The target, a DUF2947 domain-containing protein: MSYIALDNYQRKWIFTHQSMPVPQEDLAQIKPMEPARAAQLWKEQISPQSPDSERFSSSDWPEKPSNWRQSVSWMDEWESDHDSLPEAILTAIDWQDDVTIYFCYEKYNIIETKWSVFKKHWKNFLFYDDGPILIGRRRSEALWFDSKGQVKIGHRS

The starting minibinder, 88 residues long: MKELTKAQKIKVIYETWKLFKKYIDDPDKYAEGFVELHEELVKELTKELEDEKDIEDITSQIYEIQLDLLKDLVEENPRHLKVLKKFQ

Backbone model:
């Protein structure tokens, strides 16, 4: 699998800036994908025709309202001194720590990591908040964050 | 020395980043907004402080965080280098 070294990732600052540093053992698990690899995953698992969440059509599974069970604030927790994900997410998503996840900013920009790493450092990922979708490898649950501070919790189809 | 909380640091970073994203194609407007944002953040984050030294400590920390972030952002956005030079 082709990855970009984190030092060459355009958005590396979200993990390395001095105010919210990520420990080295967790940085080693944060793996931005090469754009061609990201595009293949995106076409197969997010949208075969749309390059980002702003351009989804009614044929894209994220636009099917029945896939989304609830919407809760992520911004309230993000702005707090509390480091945990919103409780609604932790309740709805009962994955083991070693589950591989894909944090999909858009077609060409996907980060592969572990669920445990995302749970600890989710605030760093959300500095870019324009519609990222989180899915788990061989899991049905999904998260869809938006820039208005809401996250949809549901299932991919 | 009075220090920003973690949540306050996150707010400074977030607002500085969101302003940069808004004016990614317009460094001159970003420079104007940077000054205005600094003043707004200082007002908001020091509004309950009474000690002038505490206010000065918080004010300088806000500026330092904003500049440190800008250094990272201009690395990939050279059109904004002039903004960094203006405020260093």
């Amino acid at each position: 699998m082709s990855y970009i070294a984190l030092d060459n990732y355009q958005r590396k600052w979200i993990f390395t800036h001095q105010s919210m540093p990520v420990p080295q053992e967790d940085l080693a698990q944060i793996k931005p994908m090469e754009p061609a690899r990201a595009a293949q995953l995106w076409k197969e698992q997010i949208s075969p025709q749309s390059p980002d969440s702003e351009r989804f059509s009614s044929s894209d599974w994220p636009e099917k309202p029945s896939n989304w069970r609830q919407s809760v604030s992520w911004m309230d927790e993000w702005e707090s001194d509390h480091d945990s994900l919103p409780e609604a997410i932790l309740t709805a998503i009962d994955w083991q720590d070693d589950v591989t996840i894909y944090f999909c900013y858009e077609k060409y920009n996907i980060i592969e990591t572990k669920w445990s790493v995302f749970k600890k450092h989710w605030k760093n990922f959300l500095f870019y908040d324009d519609g990222p979708i989180l899915i788990g490898r061989r899991r049905s649950e999904a998260l869809w964050f938006d820039s208005k501070g809401q996250v949809k919790i549901g299932h991919r189809s | 020395m009075k220090e920003l909380t973690k949540a306050q640091k996150i707010k400074v970073i977030y607002e500085t980043w969101k302003l940069f994203k808004k004016y990614i194609d317009d460094p001159d407007k970003y420079a104007e907004g940077f000054v205005e944002l600094h003043e707004e953040l200082v007002k908001e984050l020091t509004k309950e402080l009474e000690d002038e030294k505490d206010i000065e400590d918080i004010t300088s920390q806000i500026y330092e965080i904003q500049l440190d972030l800008l250094k990272d952002l201009v690395e990939e956005n050279p059109r904004h280098l002039k903004v960094l030079k203006k405020f260093q």

The site combined aromatic residues on the target's helices (W13, W78, F127) with loop residues such as H17, S19, M20, D81, D83 and Y128. Binder helix 1 covered most of this surface, while helix 3 lay against target W13 and Q10. All structures and effects on binding described here were computed, not measured.

## Mutant W17T

Binder W17 rested against target W13 and Y128 and hydrogen-bonded to the backbone of F127. For the binder carrying W17T, predicted association was disfavored relative to the parent sequence. Threonine reached only target W13, and binder Y14 lost target F127. The small side chain probably could not span the space occupied by the indole ring.

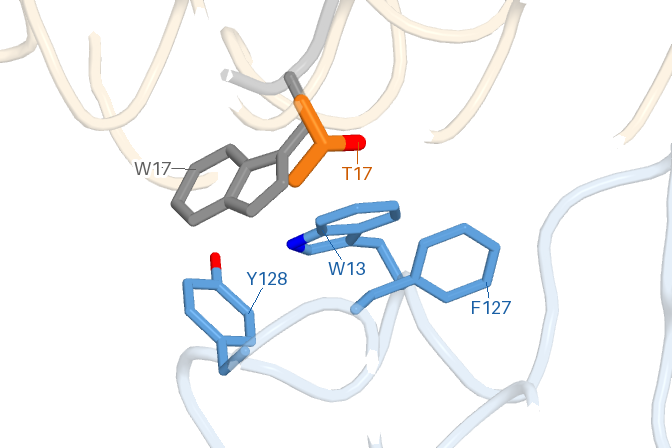
W17T beside target W13, F127 and Y128, with the old side chain gray, the new one orange and target residues blue. Here and below, any dashes link polar atoms that lie close in one sampled model; the discussion ignores those that don't recur across predictions.

## Mutant W17D

W17D put a carboxylate in place of the same indole, between target W13, F127 and Y128. Introduced into the parent sequence, it produced a loss in modelled binding. Aspartate kept only target W13. It cannot donate the indole's hydrogen bond, and its charge was likely a poor match for aromatic surroundings.

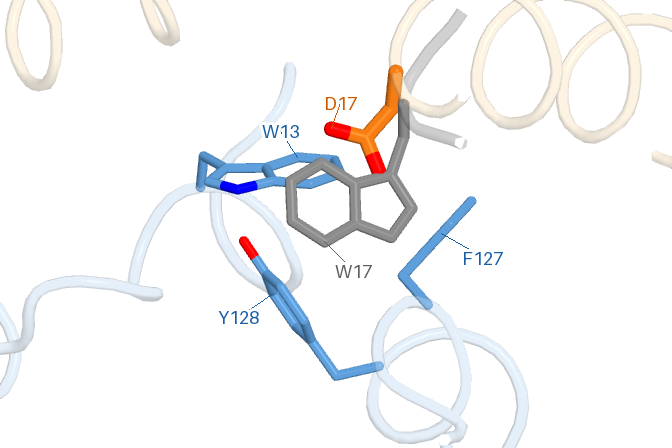
W17D with target W13, F127 and Y128.

## Mutant H38Y

Binder H38, on helix 2, had no consistent contact with the target. The predicted effect of H38Y was to strengthen binding, and this mutant became the parent sequence. Tyrosine also stayed off the target, but binder A7, I13 and L69 gained contacts with target S80, W13 and H17, respectively. An indirect effect on helix packing is possible, though the contacts did not establish a cause.

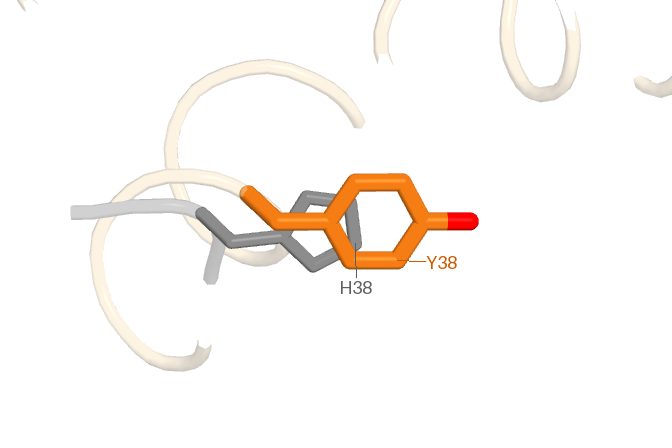
H38Y, with no target residue near enough to be drawn.

## Mutant L69N

Binder L69, on helix 3, lay against target W13 and H17 and shared a backbone hydrogen bond with H17. L69N seemed to diminish predicted affinity greatly. Asparagine still touched H17 but lost that bond and W13, and the salt bridge from binder E75 to target K12 disappeared. A polar amide was probably a poor cover for the tryptophan ring.

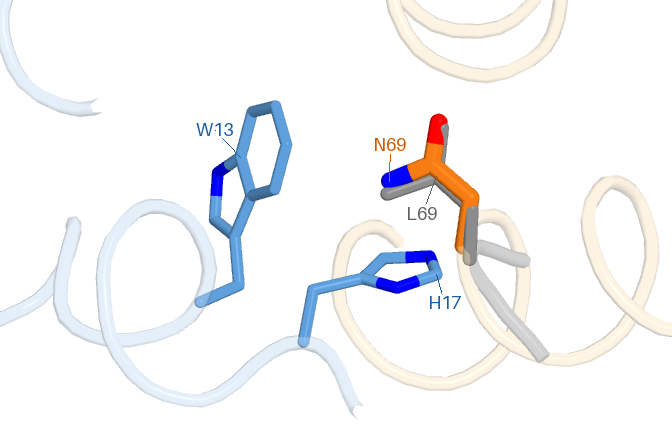
L69N with target W13 and H17.

## Mutant Y14F

Binder Y14 contacted target W78 and F127 and hydrogen-bonded to D129. The Y14F mutant showed essentially unchanged binding in the prediction and was not carried forward. Phenylalanine retained the aromatic contacts without the hydrogen bond, suggesting that the ring mattered more than the hydroxyl.

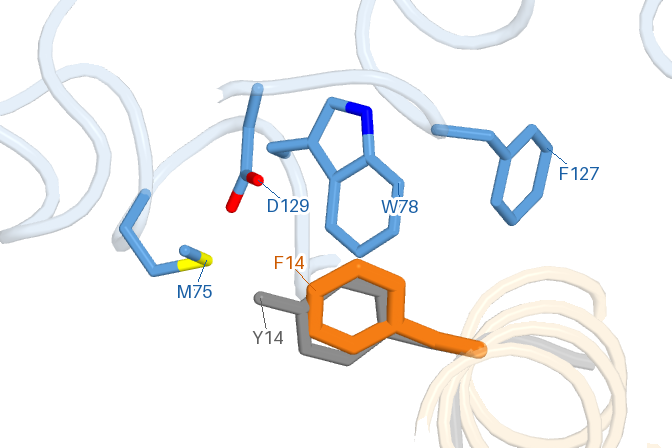
Y14F among target M75, W78, F127 and D129.

## Mutant E75Y

Binder E75, on helix 3, formed a salt bridge with target K12. Mutant E75Y was modelled as a severely compromised binder. Tyrosine found no lasting partner on the target, so the likely cost was the loss of a charge pair with nothing comparable in its place.

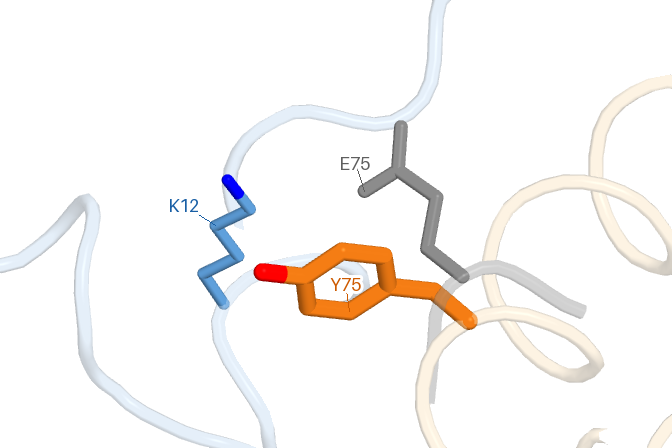
E75Y and target K12.

## Mutant L69V

L69V shortened the binder leucine that met target W13 and H17. With this replacement, computed association was less favorable than for the parent sequence. Valine only grazed W13 and lost H17. The penalty was milder than with asparagine, suggesting that both nonpolar character and reach counted here.

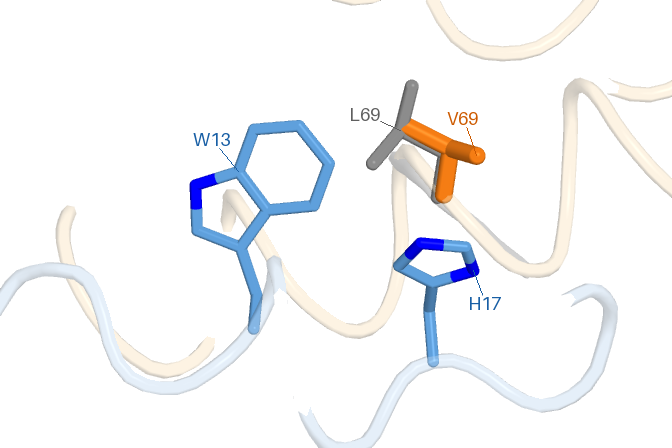
L69V with target W13 and H17.

## Mutant I65L

Binder I65, on helix 3, sat against target S19. Placing I65L in the parent sequence produced a large loss in predicted binding. Leucine still met S19, but binder A7, I13 and E75 lost target S80, W13 and K12, respectively. Moving the side chain's branch point may have disturbed how the helices sat on the site.

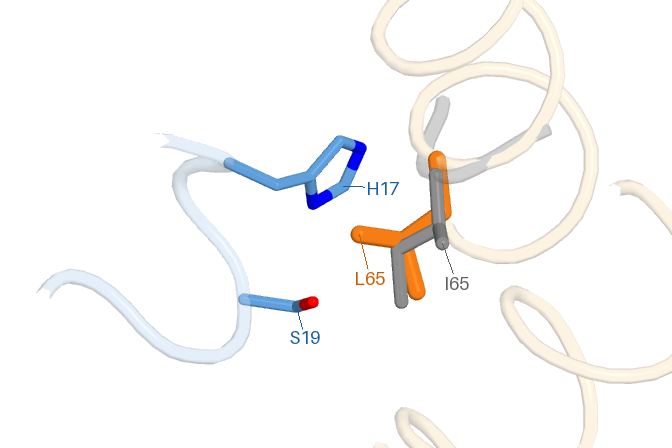
I65L near target H17 and S19.

## Mutant I10V

Binder I10, on helix 1, touched target M20 and W78. What I10V did to modelled binding was weaken it sharply. Valine kept the same partners, so the contacts did not explain the drop. Being one carbon smaller, it may have filled this hydrophobic space less completely.

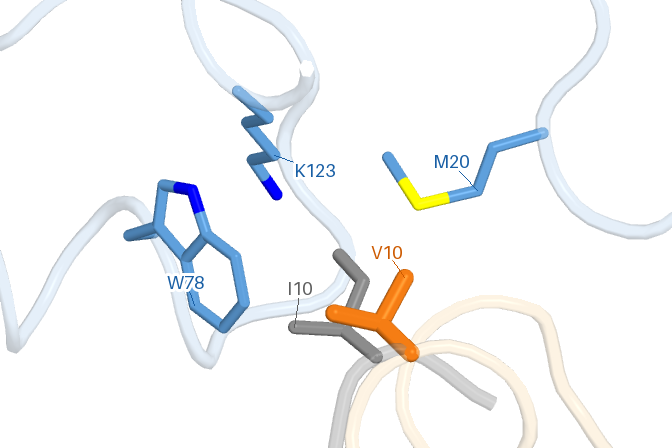
I10V with target M20, W78 and K123.

## Mutant I65T

I65T replaced the binder isoleucine beside target S19 with a smaller, polar residue. It appeared to reduce computed affinity substantially. Threonine scarcely reached S19, and although helix 1 picked up other contacts, binder I13 lost target W13 and binder E75 lost target K12. Threonine branches like isoleucine, so branching alone was apparently insufficient.

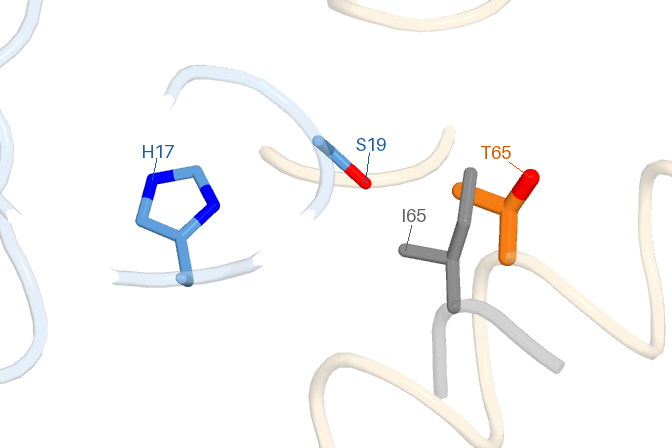
I65T near target H17 and S19.

## Mutant I65E

I65E introduced a charge where binder I65 met target S19. This mutant showed reduced predicted binding. Glutamate hydrogen-bonded to S19 and binder D72 to target H17, while binder I13 again lost target W13. The new bonds may have partly offset the loss of isoleucine's shape, making glutamate less costly than leucine or threonine.

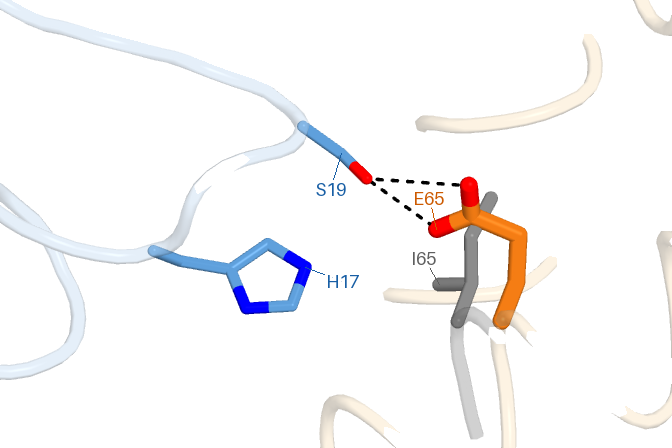
I65E near target H17 and S19.

## Mutant I10M

I10M put a longer, unbranched side chain where binder I10 contacted target M20 and W78. In the prediction it behaved as a greatly improved binder, and the replacement joined H38Y in the parent sequence. Methionine kept those partners and extended to target K123 and F127. Better filling of this space probably outweighed binder A7's loss of its contact with target S80 and its backbone hydrogen bond with D81.

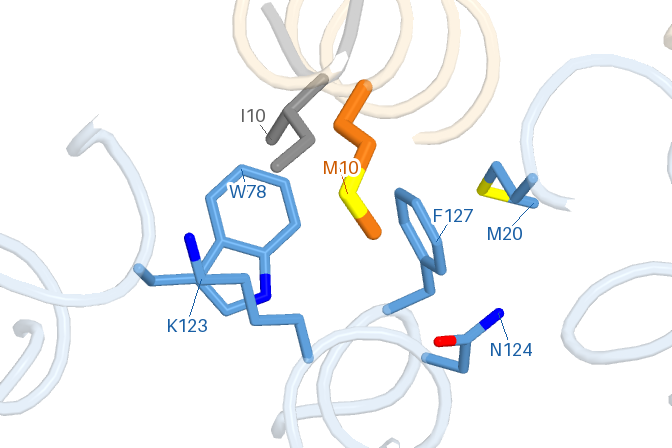
I10M among target M20, W78, K123, N124 and F127.

## Mutant W17M

In the new parent sequence, binder W17 still met target W13 and Y128 and bonded to the F127 backbone. For the binder carrying W17M, modelled association was strongly disfavored. Methionine touched all of these residues but made no hydrogen bond, and binder I65 lost its backbone bond with target H17. As with threonine and aspartate, the missing flat ring and its NH donor were the likely cause.

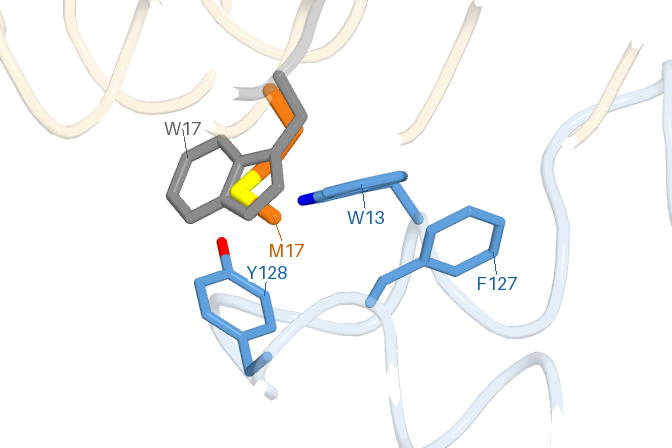
W17M with target W13, F127 and Y128.

## Mutant M10F

Binder M10 lay among target M20, W78, K123 and F127. Introduced into the parent sequence, M10F produced about no net change in predicted binding, and methionine was retained. Phenylalanine added target N124 to these partners, while binder K9 lost target S19. The space seemed to accept either large hydrophobic side chain.

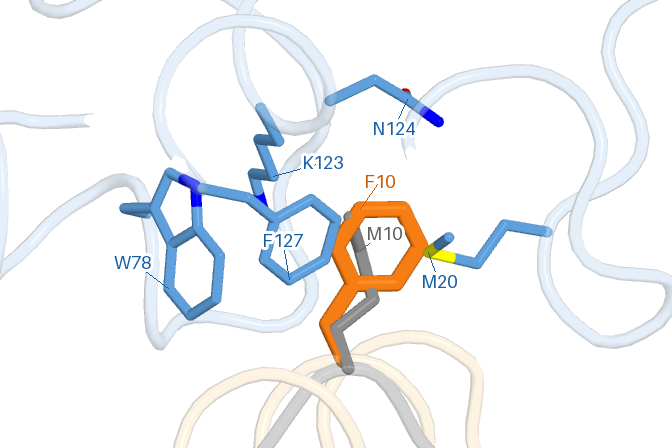
M10F among target M20, W78, K123, N124 and F127.

## Mutant K9F

Binder K9, on helix 1, leaned on target S19. The computed effect of K9F was to weaken binding markedly. Phenylalanine touched target S19 and M20, but the backbone hydrogen bond between binder I65 and target H17 was lost. The rigid ring may have crowded this target loop, or the lysine's charge may have been useful.

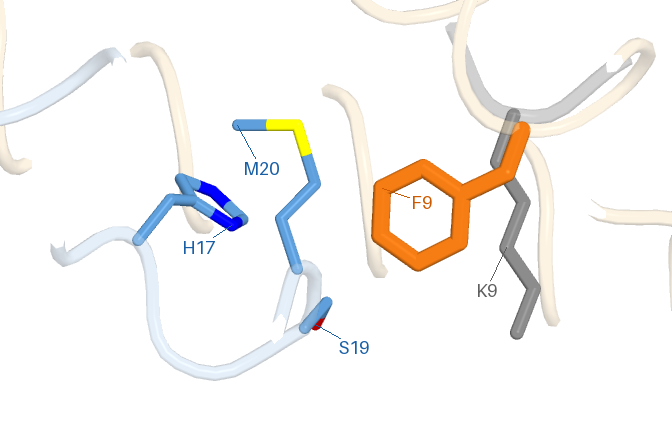
K9F beside target H17, S19 and M20.

## Mutant A7S

Binder A7 was in contact with target D81. A7S seemed to leave predicted affinity intact and was not adopted. Serine kept the contact and added a hydrogen bond to D81, which perhaps gained little because water can satisfy the same groups.

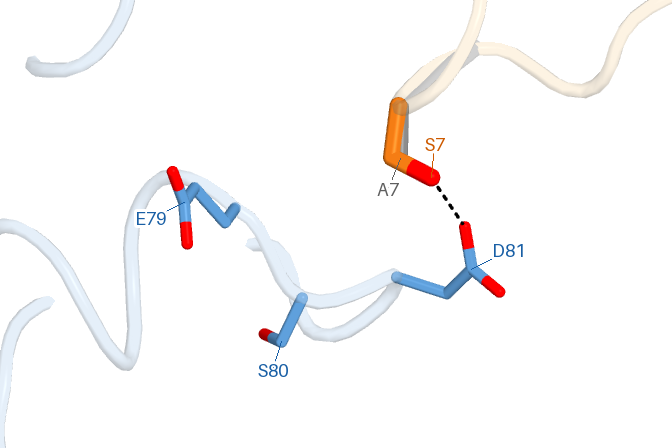
A7S beside target E79, S80 and D81.

## Mutant L73V

Binder L73, on helix 3, rested against target W13. The L73V mutant showed reduced binding in the model. Valine made only glancing contact with W13, and binder I65 lost its backbone hydrogen bond with target H17. As at position 69, valine was probably too short to cover the ring.

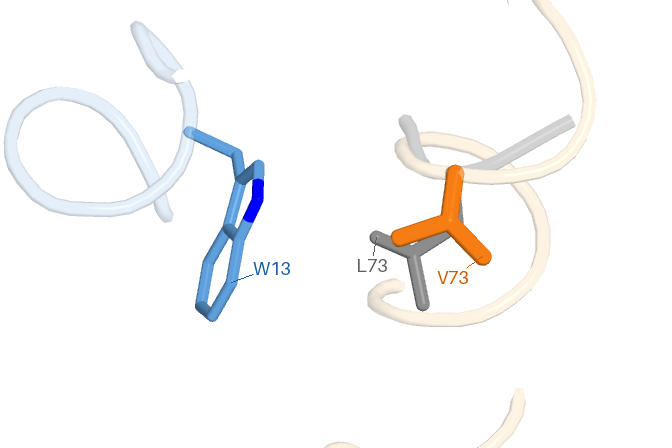
L73V and target W13.

## The resulting design and the target's preferences

The best design carried H38Y and I10M. It was predicted to bind far better than the start, and its interface was modelled with confidence.

Its sequence: MKELTKAQKMKVIYETWKLFKKYIDDPDKYAEGFVELYEELVKELTKELEDEKDIEDITSQIYEIQLDLLKDLVEENPRHLKVLKKFQ

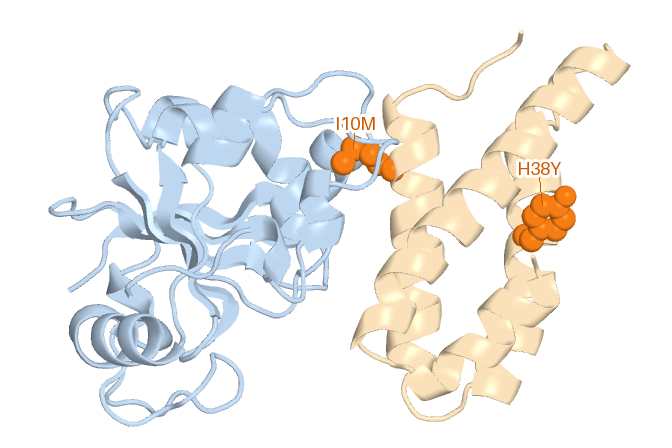
The whole final complex, with the target pale blue, the binder pale orange and the replaced side chains Y38 and M10 as orange spheres.

The predictions favored large hydrophobic side chains on binder helix 1. Position 10 did best with methionine or phenylalanine, reaching from target M20 and W78 to K123 and F127. Position 14 accepted either tyrosine or phenylalanine against target W78 and F127. Position 17 preferred tryptophan, which combined aromatic contact with a hydrogen bond to the target backbone.

On binder helix 3, the predictions favored leucine at 69 and 73 over target W13, and isoleucine at 65 beside the target loop bearing H17 and S19. Glutamate was much preferred to tyrosine at 75, although its salt bridge with target K12 was not among the final design's contacts. Away from the interface, tyrosine was favored over histidine at binder position 38.

Hydrogen bonds from binder positions 7 and 14 to target aspartates made little predicted difference. The replacements to avoid, by these predictions, were shorter side chains at 10, 69 and 73, small polar or charged ones in place of the hydrophobic residues at 17, 65 and 69, and phenylalanine at 9. Even nonpolar substitutes were disfavored at 17 and 65, where the site appeared to want a particular shape as well as hydrophobic character.